A glutamate on one of the target's helices sits at the heart of this site, where several antibody loops converge on it. The target is a DUF3349 domain-containing protein from Pseudomonadota, possibly a single domain of it, and the binder is an antibody Fv. Every complex described here is a computed model, and every binding outcome is a prediction rather than a measurement.

Target sequence: MSDSSAGHRLAAIALLQVFPSRQHVPWLTDRLDPELEKPFIGYQAAMALLQAVRSLPSADCELLKSEIARAHELASRNPHDPPRIAALEYALQELKVKCG

Starting design: VH: EVQLQQSGPELVQPGASVKISCKTSGYFASISVVHWVKQSHGKSLEWIGGIVPSNGLTSYKQSFKDKATLTVDKSSSTAYMELNSLTSEDSAVYYCATDALAYWGQGTLVTVSA VL: DILLTQSPAILSVSPGERVSFSCRASQSVRSYLHWFQQRINGSPRLLIEYASNLQSGIPSRFSGSGSGTDFTLTINSVESEDIADYYCQQDRSSPYTFGSGTKLEIK

Co-folded model of the target and the binder:
């Protein structure tokens, strides 16, 4: 829900960190756009993407590959936020192991 | 700012394979994804897939999964696309692009003759 | 797959005229819609990213607007160097897709 308050978005991200959902992966990826989200919320969304890599089934690998690569491209629009970029790079490493 | 130099044109027979190179002027670690795009005979552009240079992770448009293979060579800062089992429908210009399609190579013409 | 429909296929205008290019998506791409120019024998050139953000080095006569499913590229006062094909492209959802293009001709 891109038009909801920052508190609502952060609460949704916290839920997705515990209960990942394939249908919300594109929404999480959008949070990595530095024009849409502040660094803290973007970082939490990156951590939710990492949890999605760890827990979603291999049937979701193509979605995860495309969306996390997209997230990395979005985050790179602001290279001055290393923690967010680093979280995505870690997610890409785990994704390579899981999905080849 | 990033320059992409692609390999030259290819004239090949049906059933053959071709491997197109895309050499980048920059350090691969600064590139998130190398994308590949097909353009048939002055028609619209079609995304083929992308590869993450740092670890080789690939994603493909479904119709290209059995046609194209994307690889990278980090030591030469070069991305590759191999097209297999060529038919006349594969005749096109192929581009590599980076930075969310902000920087494009010059294109590689592939012609598959009967 | 998200279909991008560009209309019209050909625009023929005189120098100095205002021209608008339409792109409609089959489902929402939010603001993840980008515009490219391709001159004859050239590679695509990014003009507008994220619906409305003008790329560095692109003349200010170019602008973009829209969100969701309906997008417009506008050239405020067409110049002869603007003769090209124009494409919209979305990267909201894989596979990324391009519109069929609009050819700009100058009378």
């Amino acid at each position: 829900m891109s038009d909801s308050s920052a508190g609502h978005r952060l609460a949704a991200i916290a839920l997705l960190q515990v209960f990942p959902s394939r249908q919300h992966v594109p929404w999480l990826t959008d949070r990595l756009d530095p024009e849409l989200e502040k660094p803290f919320i973007g970082y939490q969304a990156a951590m939710a993407l990492l949890q999605a890599v760890r827990s979603l089934p291999s049937a979701d690998c193509e979605l995860l590959k495309s969306e996390i690569a997209r997230a990395h491209e979005l985050a790179s629009r602001n290279p001055h936020d290393p923690p967010r970029i680093a979280a995505l790079e870690y997610a890409l490493q785990e994704l390579k192991v899981k999905c080849g | 700012e990033v320059q992409l130099q692609q390999s030259g044109p290819e004239l090949v027979q049906p059933g053959a394979s071709v491997k197109i190179s895309c050499k980048t002027s920059g350090y691969f670690a600064s590139i998130s994804v190398v994308h590949w795009v097909k353009q048939s005979h002055g028609k619209s552009l079609e995304w083929i897939g992308g590869i993450v240079p740092s670890n080789g992770l690939t994603s493909y448009k479904q119709s290209f999964k059995d046609k194209a293979t994307l690889t990278v060579d980090k030591s030469s800062s070069t991305a590759y696309m191999e097209l297999n089992s060529l038919t006349s429908e594969d005749s096109a210009v192929y581009y590599c692009a980076t930075d969310a399609l902000a920087y494009w190579g010059q294109g590689t013409l592939v012609t598959v003759s009967a | 797959d998200i279909l991008l429909t560009q209309s019209p296929a050909i625009l023929s205008v005189s120098p100095g005229e205002r021209v608008s290019f339409s792109c409609r998506a089959s489902q929402s791409v939010r603001s993840y819609l980008h515009w490219f120019q391709q001159r004859i024998n050239g590679s695509p050139r990014l003009l507008i990213e994220y619906a409305s953000n003008l790329q560095s080095g692109i003349p200010s006569r170019f602008s973009g607007s829209g969100s969701g499913t309906d997008f417009t590229l506008t050239i405020n006062s067409v110049e002869s160097e603007d003769i090209a094909d124009y494409y919209c492209q979305q990267d909201r959802s894989s596979p990324y897709t391009f519109g069929s293009g609009t050819k700009l001709e100058i009378k």

Binder residues carry the label VH or VL, and unlabelled residues belong to the target. Numbering runs sequentially along each chain, without an antibody scheme.

The glutamate is E73. In the starting design it forms hydrogen bonds with VH H35 and the backbone of VH A100, while VH S32 and VH V33 rest against it. To one side, CDR-H2 covers K65, L92, L95 and K96. To the other, VL meets a charged surface that includes D30, D33, R70 and R77. Each trial is made from, and compared with, the working design, meaning the best so far.

## Trial 1: VH T58V and VL Y50L

Swapping in VH T58V and VL Y50L is predicted to leave the Fv a weaker binder. VL Y50 lies against L74 and R77, whereas the leucine gives up both and meets E35. Contacts with E73 and L36 appear elsewhere, but VH V52 loses L92. VH position 58 only grazes K65 either way, so the likelier cost is the missing aromatic ring, a good partner for the flat end of an arginine. The starting design stays.

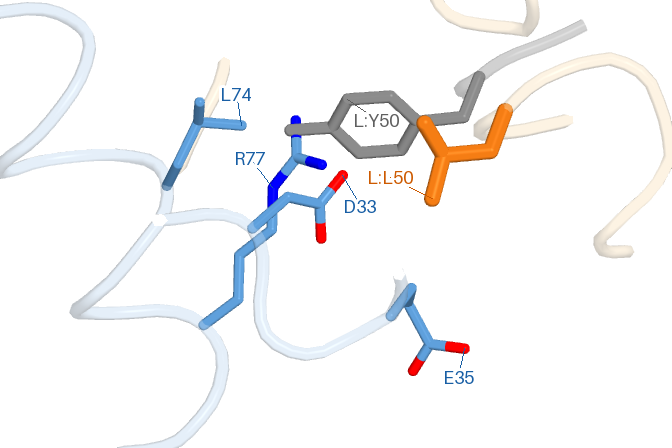
VL Y50L, with the old side chain in gray, the new one in orange, and target residues D33, E35, L74 and R77 in blue. Here and below, any dashes link polar atoms that lie close in one sampled model; the text follows the consensus of the predictions, so the two can differ.

## Trial 2: VH L57V and VL R30N

When VH L57V and VL R30N are applied, binding is expected to weaken sharply. VH L57 nestles among K65, L95 and K96, and VL R30 forms a salt bridge with D30. The variant cannot be placed reliably, so its contacts are unknown. Valine's shorter reach and asparagine's lack of charge are both plausible causes, and neither change is kept.

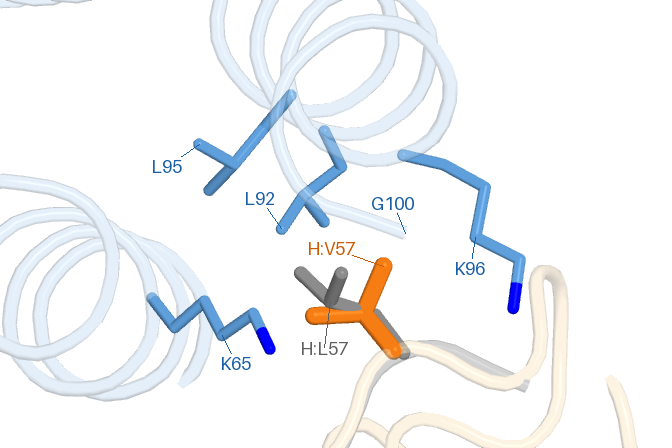
VH L57V laid onto the earlier pose, near K65, L92, L95 and K96.

## Trial 3: VH N55E and VL Y32F

The bottom line on VH N55E with VL Y32F is much poorer predicted binding. In the working design, VH N55 hydrogen-bonds to the backbone of L92, and VL Y32 to D33. No dependable pose emerges for the variant, but both changes remove a side-chain hydrogen-bond donor, which may be what these acceptors need. Both are dropped.

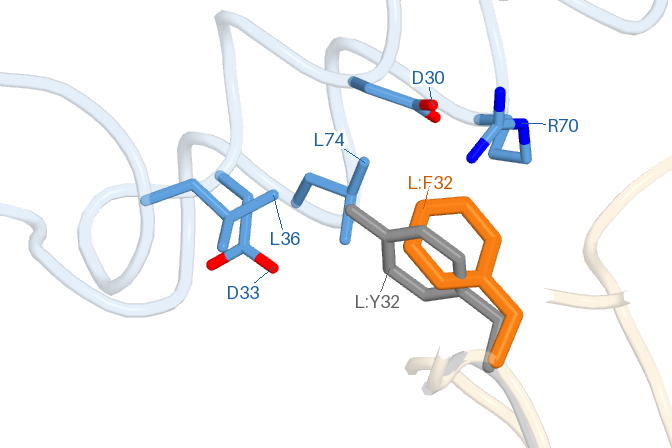
VL Y32F superimposed on the earlier pose, beside D30, D33, L36 and L74.

## Trial 4: VH L57P and VL S94N

Introducing VH L57P and VL S94N is predicted to make a far weaker binder. The model leaves the new arrangement unresolved. VL S94 hardly meets S66 to begin with, so suspicion falls more on the proline, which could distort CDR-H2 and forfeit the leucine's packing against K65, L95 and K96. The working design stands.

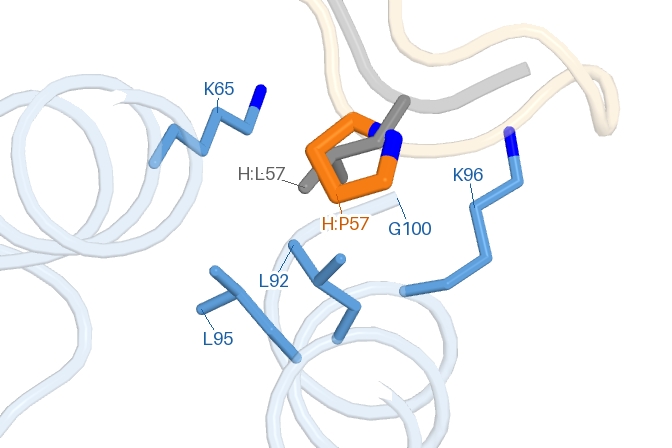
VH L57P laid onto the earlier pose, with K65, L92, L95 and K96.

## Trial 5: VH S32P/D99G

With VH S32P/D99G applied, binding is expected to strengthen. VH S32 hydrogen-bonds to H72 and S76, while the proline instead sets its ring against H72, E73 and S76 and may stiffen CDR-H1. VH D99 brushes E73, and the glycine makes no lasting contact, so this change may help by removing a negative charge near the glutamate. Their contributions cannot be separated, and both enter the working design.

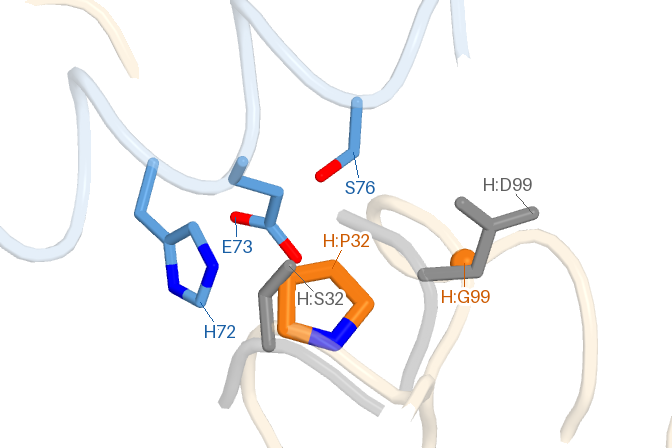
VH S32P and VH D99G, with H72, E73 and S76.

## Trial 6: VH T58S and VL Y32L

For VH T58S with VL Y32L, the prediction is much poorer binding. VL Y32 hydrogen-bonds to D33 and leans on L74, but the leucine only skims D33 and R77. New interactions do form, including a backbone hydrogen bond from VH S58 to K65 and a salt bridge from VL D91 to R77. They apparently fail to make up for the tyrosine, a reminder that added contacts need not mean a better interface. Neither change stays.

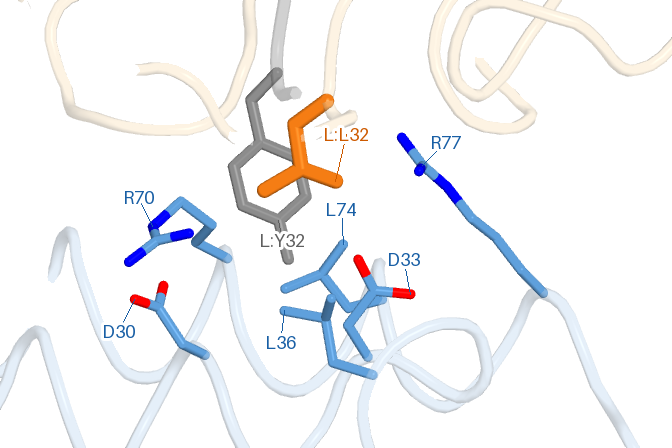
VL Y32L among D33, L36, L74 and R77.

## Trial 7: VL R30S/D91S

Swapping in VL R30S/D91S is predicted to leave a weaker binder. VL S30 has no steady contact with the target, so the salt bridge to D30 is gone. That loss seems to outweigh any relief from removing a positive charge near R31. VL position 91 remains at the fringe of R70, and the pair is discarded.

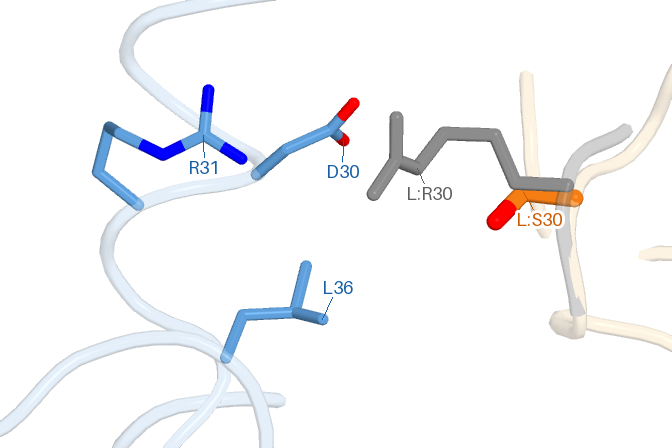
VL R30S beside D30, R31 and L36.

## Trial 8: VH N55Q/A100T

When VH N55Q/A100T is applied, predicted binding stays about the same. The longer glutamine trades the hydrogen bonds with L92 and K96 for a bond to E89 and packing against L92 and Q93. VH T100 retains the backbone bond to E73 and also presses against it. Gains and losses appear to cancel, and the working design is unchanged.

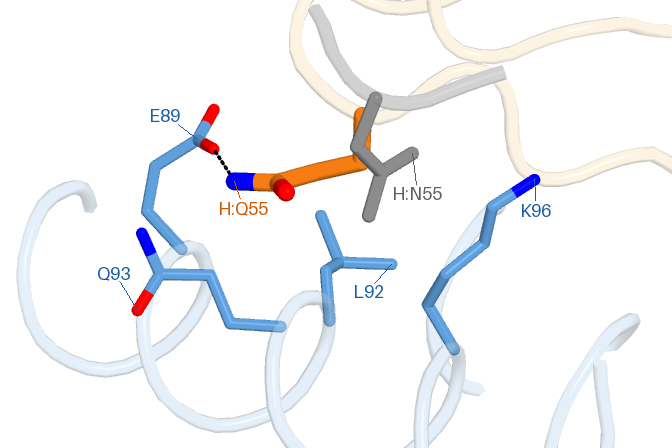
VH N55Q with E89, L92, Q93 and K96.

## Trial 9: VH S59L and VL R30I

The computed verdict on VH S59L with VL R30I is much poorer binding. VH S59 sits against S66, where leucine may be awkward, and isoleucine cannot replace the salt bridge from VL R30 to D30. Without a trustworthy pose for the variant, these explanations remain inferences. Both changes are set aside.

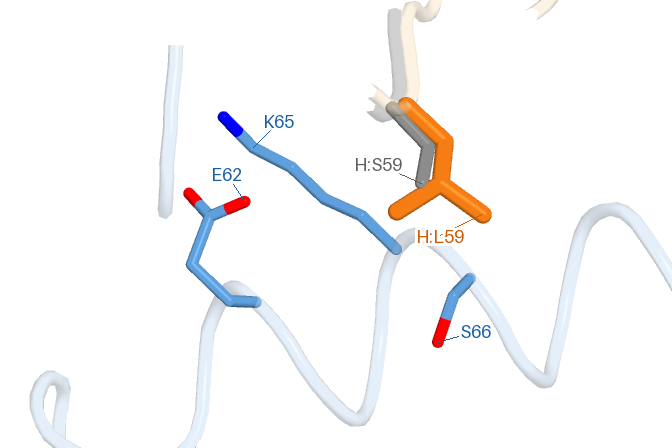
VH S59L overlaid on the earlier pose, near E62, K65 and S66.

## Trial 10: VH L57I/T58A

Substituting VH L57I/T58A is predicted to give a stronger binder. Isoleucine keeps the leucine's partners, K65, L95 and K96, and alanine grazes K65 as threonine does. Nearby, VH V52 gains contact with A69. CDR-H2 may settle more snugly, though such similar contacts explain little of the gain. Both changes are carried forward.

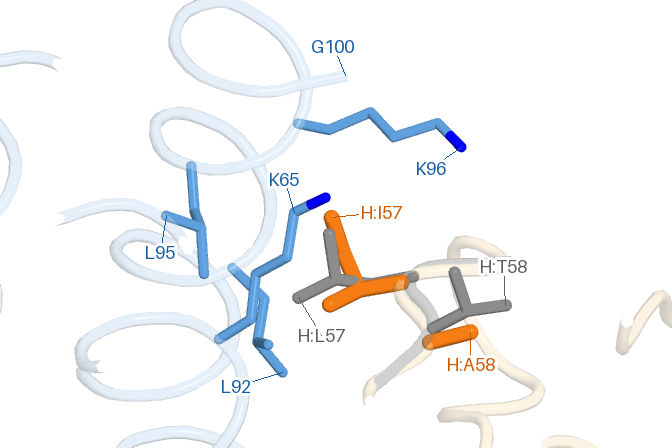
VH L57I and VH T58A, with K65, L92, L95 and K96.

## Trial 11: VH N55Q/A100Y

With VH N55Q/A100Y in place, binding is expected to weaken. The glutamine again reaches E89, L92 and Q93. VH Y100 lies against E73 and R77 and bonds to the backbone of R77, but its own backbone no longer bonds to E73. Because the glutamine is tolerated alongside VH T100, which keeps that bond, the bulky tyrosine is the likelier cause. Neither change is adopted.

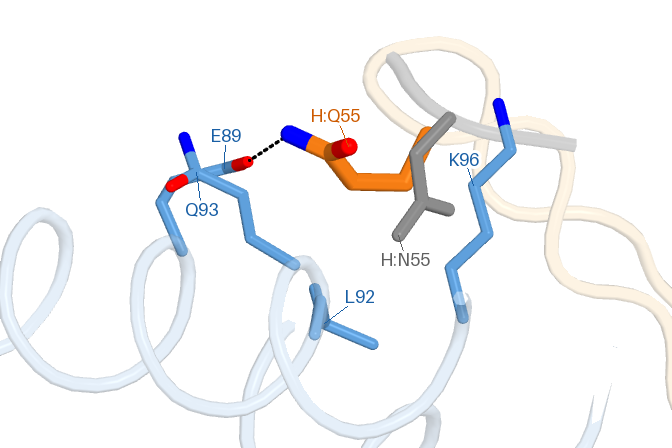
VH N55Q beside E89, L92, Q93 and K96.

## Trial 12: VH V52T and VL R92D

The bottom line on VH V52T with VL R92D is a large drop in predicted binding. VH V52 touches the nonpolar A69 and L92, while VL R92 forms a salt bridge with D30. The variant has no reliable placement, but chemistry suggests trouble at both sites: threonine brings a hydroxyl to a hydrophobic patch, and aspartate would repel D30. The working design stands.

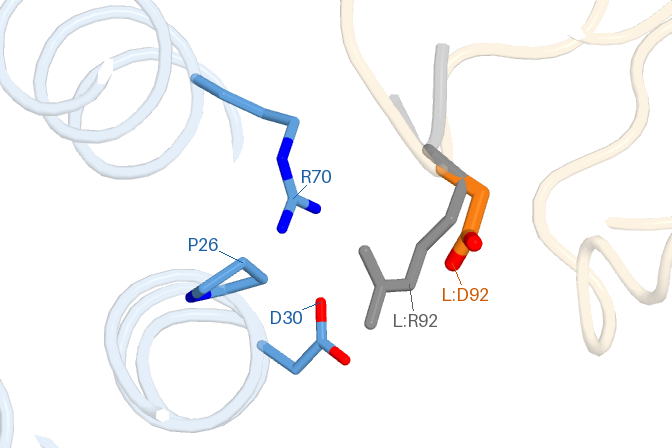
VL R92D laid onto the earlier pose, near P26, D30 and R70.

## Trial 13: VH N55L and VL Y32D

Swapping in VH N55L and VL Y32D is predicted to leave a much weaker binder. The new contacts cannot be read with confidence. Leucine cannot reproduce the side-chain bond from VH N55 to the L92 backbone, and aspartate would remove the ring from L74 while placing a negative charge by D33. This fits the earlier losses on replacing VL Y32, though none tests it alone. Both changes are dropped.

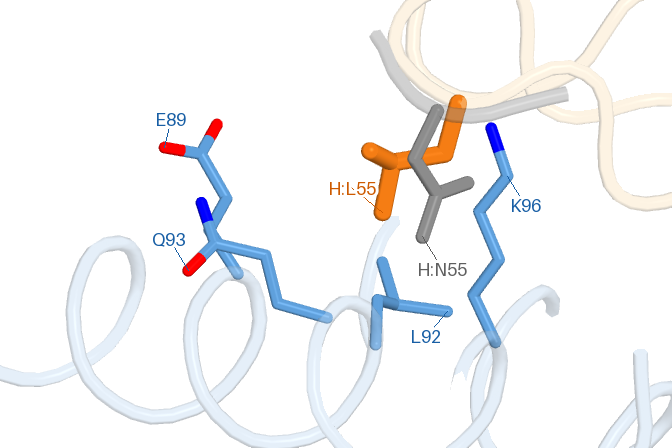
VH N55L with E89, L92, Q93 and K96.

## Trial 14: VH I57W and VL Y50Q

When VH I57W and VL Y50Q are applied, modelled binding weakens greatly. Tryptophan holds on to K65 but loses L95 and K96, and glutamine only skirts R77, where the tyrosine rests. VH V33 and VH V52 also lose A69, and VH H35 stops packing against E73, as though the large indole were lifting VH away. A new salt bridge from VL E49 to R77 does not rescue the pair, which is discarded.

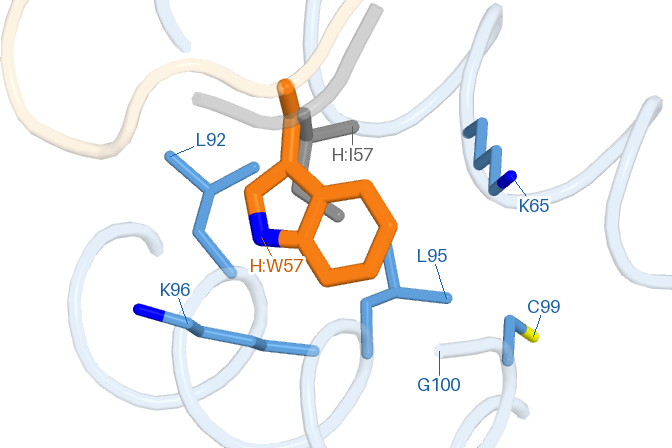
VH I57W among K65, L92, L95 and K96.

## Trial 15: VH P32E and VL Y96E

For VH P32E with VL Y96E, the prediction is far poorer binding. VH P32 fits against H72, E73 and S76, and VL Y96 lies against R70. A glutamate might seem a natural partner for R70, yet the model finds no convincing arrangement. Lost ring packing and extra negative charge around E73 could both contribute. Neither change is kept.

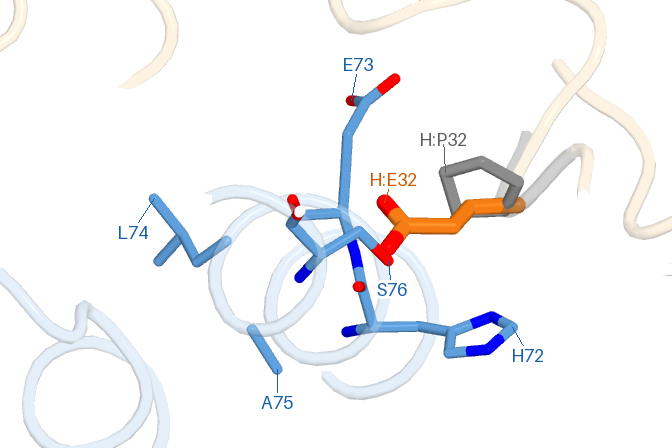
VH P32E superimposed on the earlier pose, beside H72, E73 and S76.

## Trial 16: VH A58Q/S59H

Introducing VH A58Q/S59H is predicted to leave a roughly equally good binder. VH position 58 stays marginal to K65. The histidine keeps S66 and exchanges K65 for A69, while VL Y96 loses its contact with R70. VH position 59 can evidently hold a larger side chain, but the working design remains as it is.

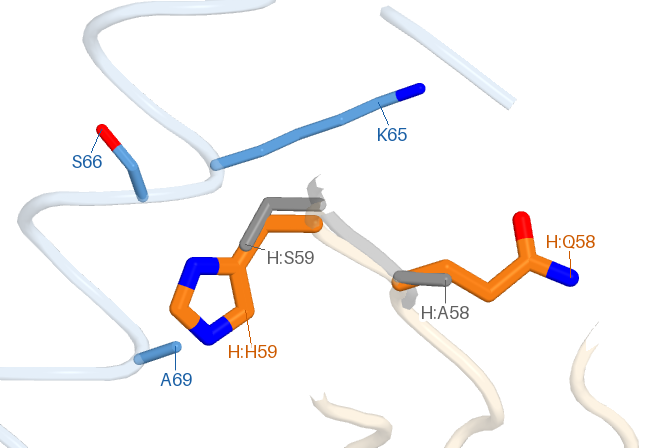
VH S59H and VH A58Q, with K65, S66 and A69.

## Trial 17: VH N55A and VL N53K

With VH N55A and VL N53K applied, binding is expected to strengthen. Alanine replaces the hydrogen bond to the L92 backbone with packing against L92, and its own backbone still bonds to K96. A small nonpolar group may suit this leucine, and the asparagine's side-chain bond appears dispensable. VL N53 just brushes R77 and the lysine has no stable contact, though a longer-range electrostatic effect is possible. Both changes join the working design.

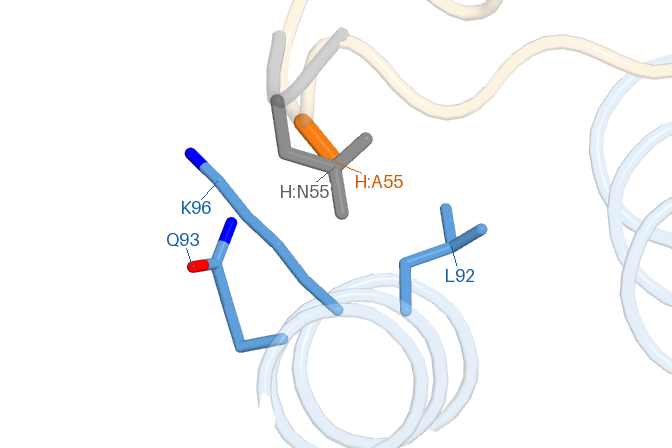
VH N55A beside L92, Q93 and K96.

## Trial 18: VL S52T/S94A

The bottom line on VL S52T/S94A is that predicted binding is essentially unaffected. VL position 52 makes no steady contact before or after, and VL position 94 only glances off S66 either way. Modest changes at the rim seem to matter little, and these are not retained.

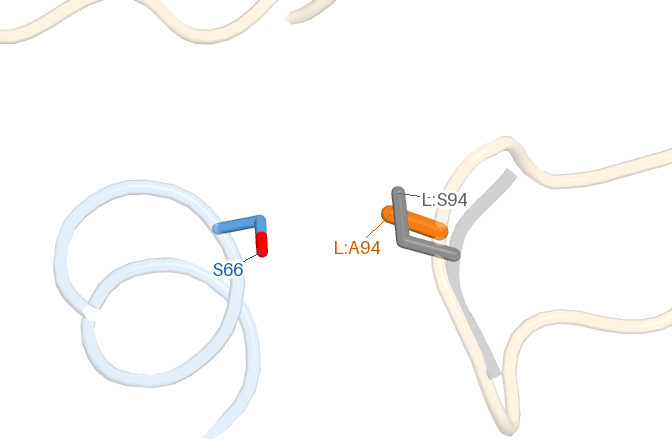
VL S94A next to S66.

## What the predictions favor

The best design overall comes from trial 17. It carries VH S32P/N55A/L57I/T58A/D99G and VL N53K, has a confidently modelled interface, and is predicted to bind far better than the start.

Final design: VH: EVQLQQSGPELVQPGASVKISCKTSGYFASIPVVHWVKQSHGKSLEWIGGIVPSAGIASYKQSFKDKATLTVDKSSSTAYMELNSLTSEDSAVYYCATGALAYWGQGTLVTVSA VL: DILLTQSPAILSVSPGERVSFSCRASQSVRSYLHWFQQRINGSPRLLIEYASKLQSGIPSRFSGSGSGTDFTLTINSVESEDIADYYCQQDRSSPYTFGSGTKLEIK

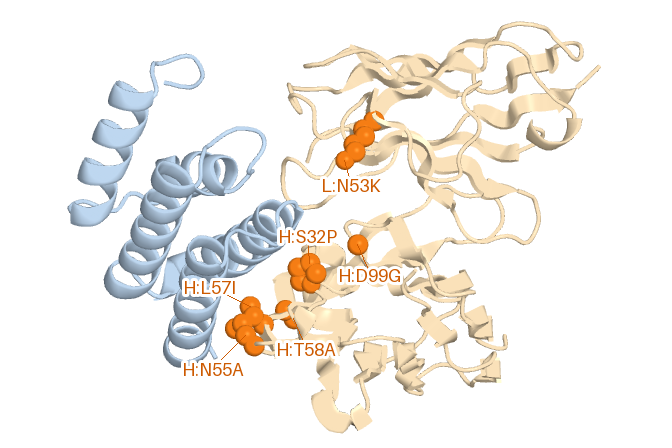
The whole final complex, with the target in pale blue, the binder in pale orange, and side chains that differ from the start as orange spheres.

Because every trial pairs two changes, preferences at single positions are inferences. Around E73, the predictions favor compact side chains and hydrogen-bond donors: VH P32 and VH V33 for packing, with VH H35 and the backbone of a small residue at VH position 100 for bonding. Acidic side chains near the glutamate, and a bulky ring at VH position 100, are best avoided.

Along A69, L92, L95 and the neighboring lysines, they favor nonpolar residues of the right size, namely VH V52, VH A55 and VH I57. Valine, proline and tryptophan at VH position 57 all accompany large predicted losses. Polar contacts border this patch, with VH S54 bonding to E89 and framework residue VH K65 pairing with E62.

On the other side, they favor VL R30 and VL R92 as positive partners for D30, and tyrosines at VL positions 32, 50 and, less certainly, 96. VL Y32 combines a hydroxyl for D33 with a ring for L74, while the others lie against R77 and R70. The models argue against removing those arginines, facing D30 or D33 with an acid, or trading these rings for smaller side chains.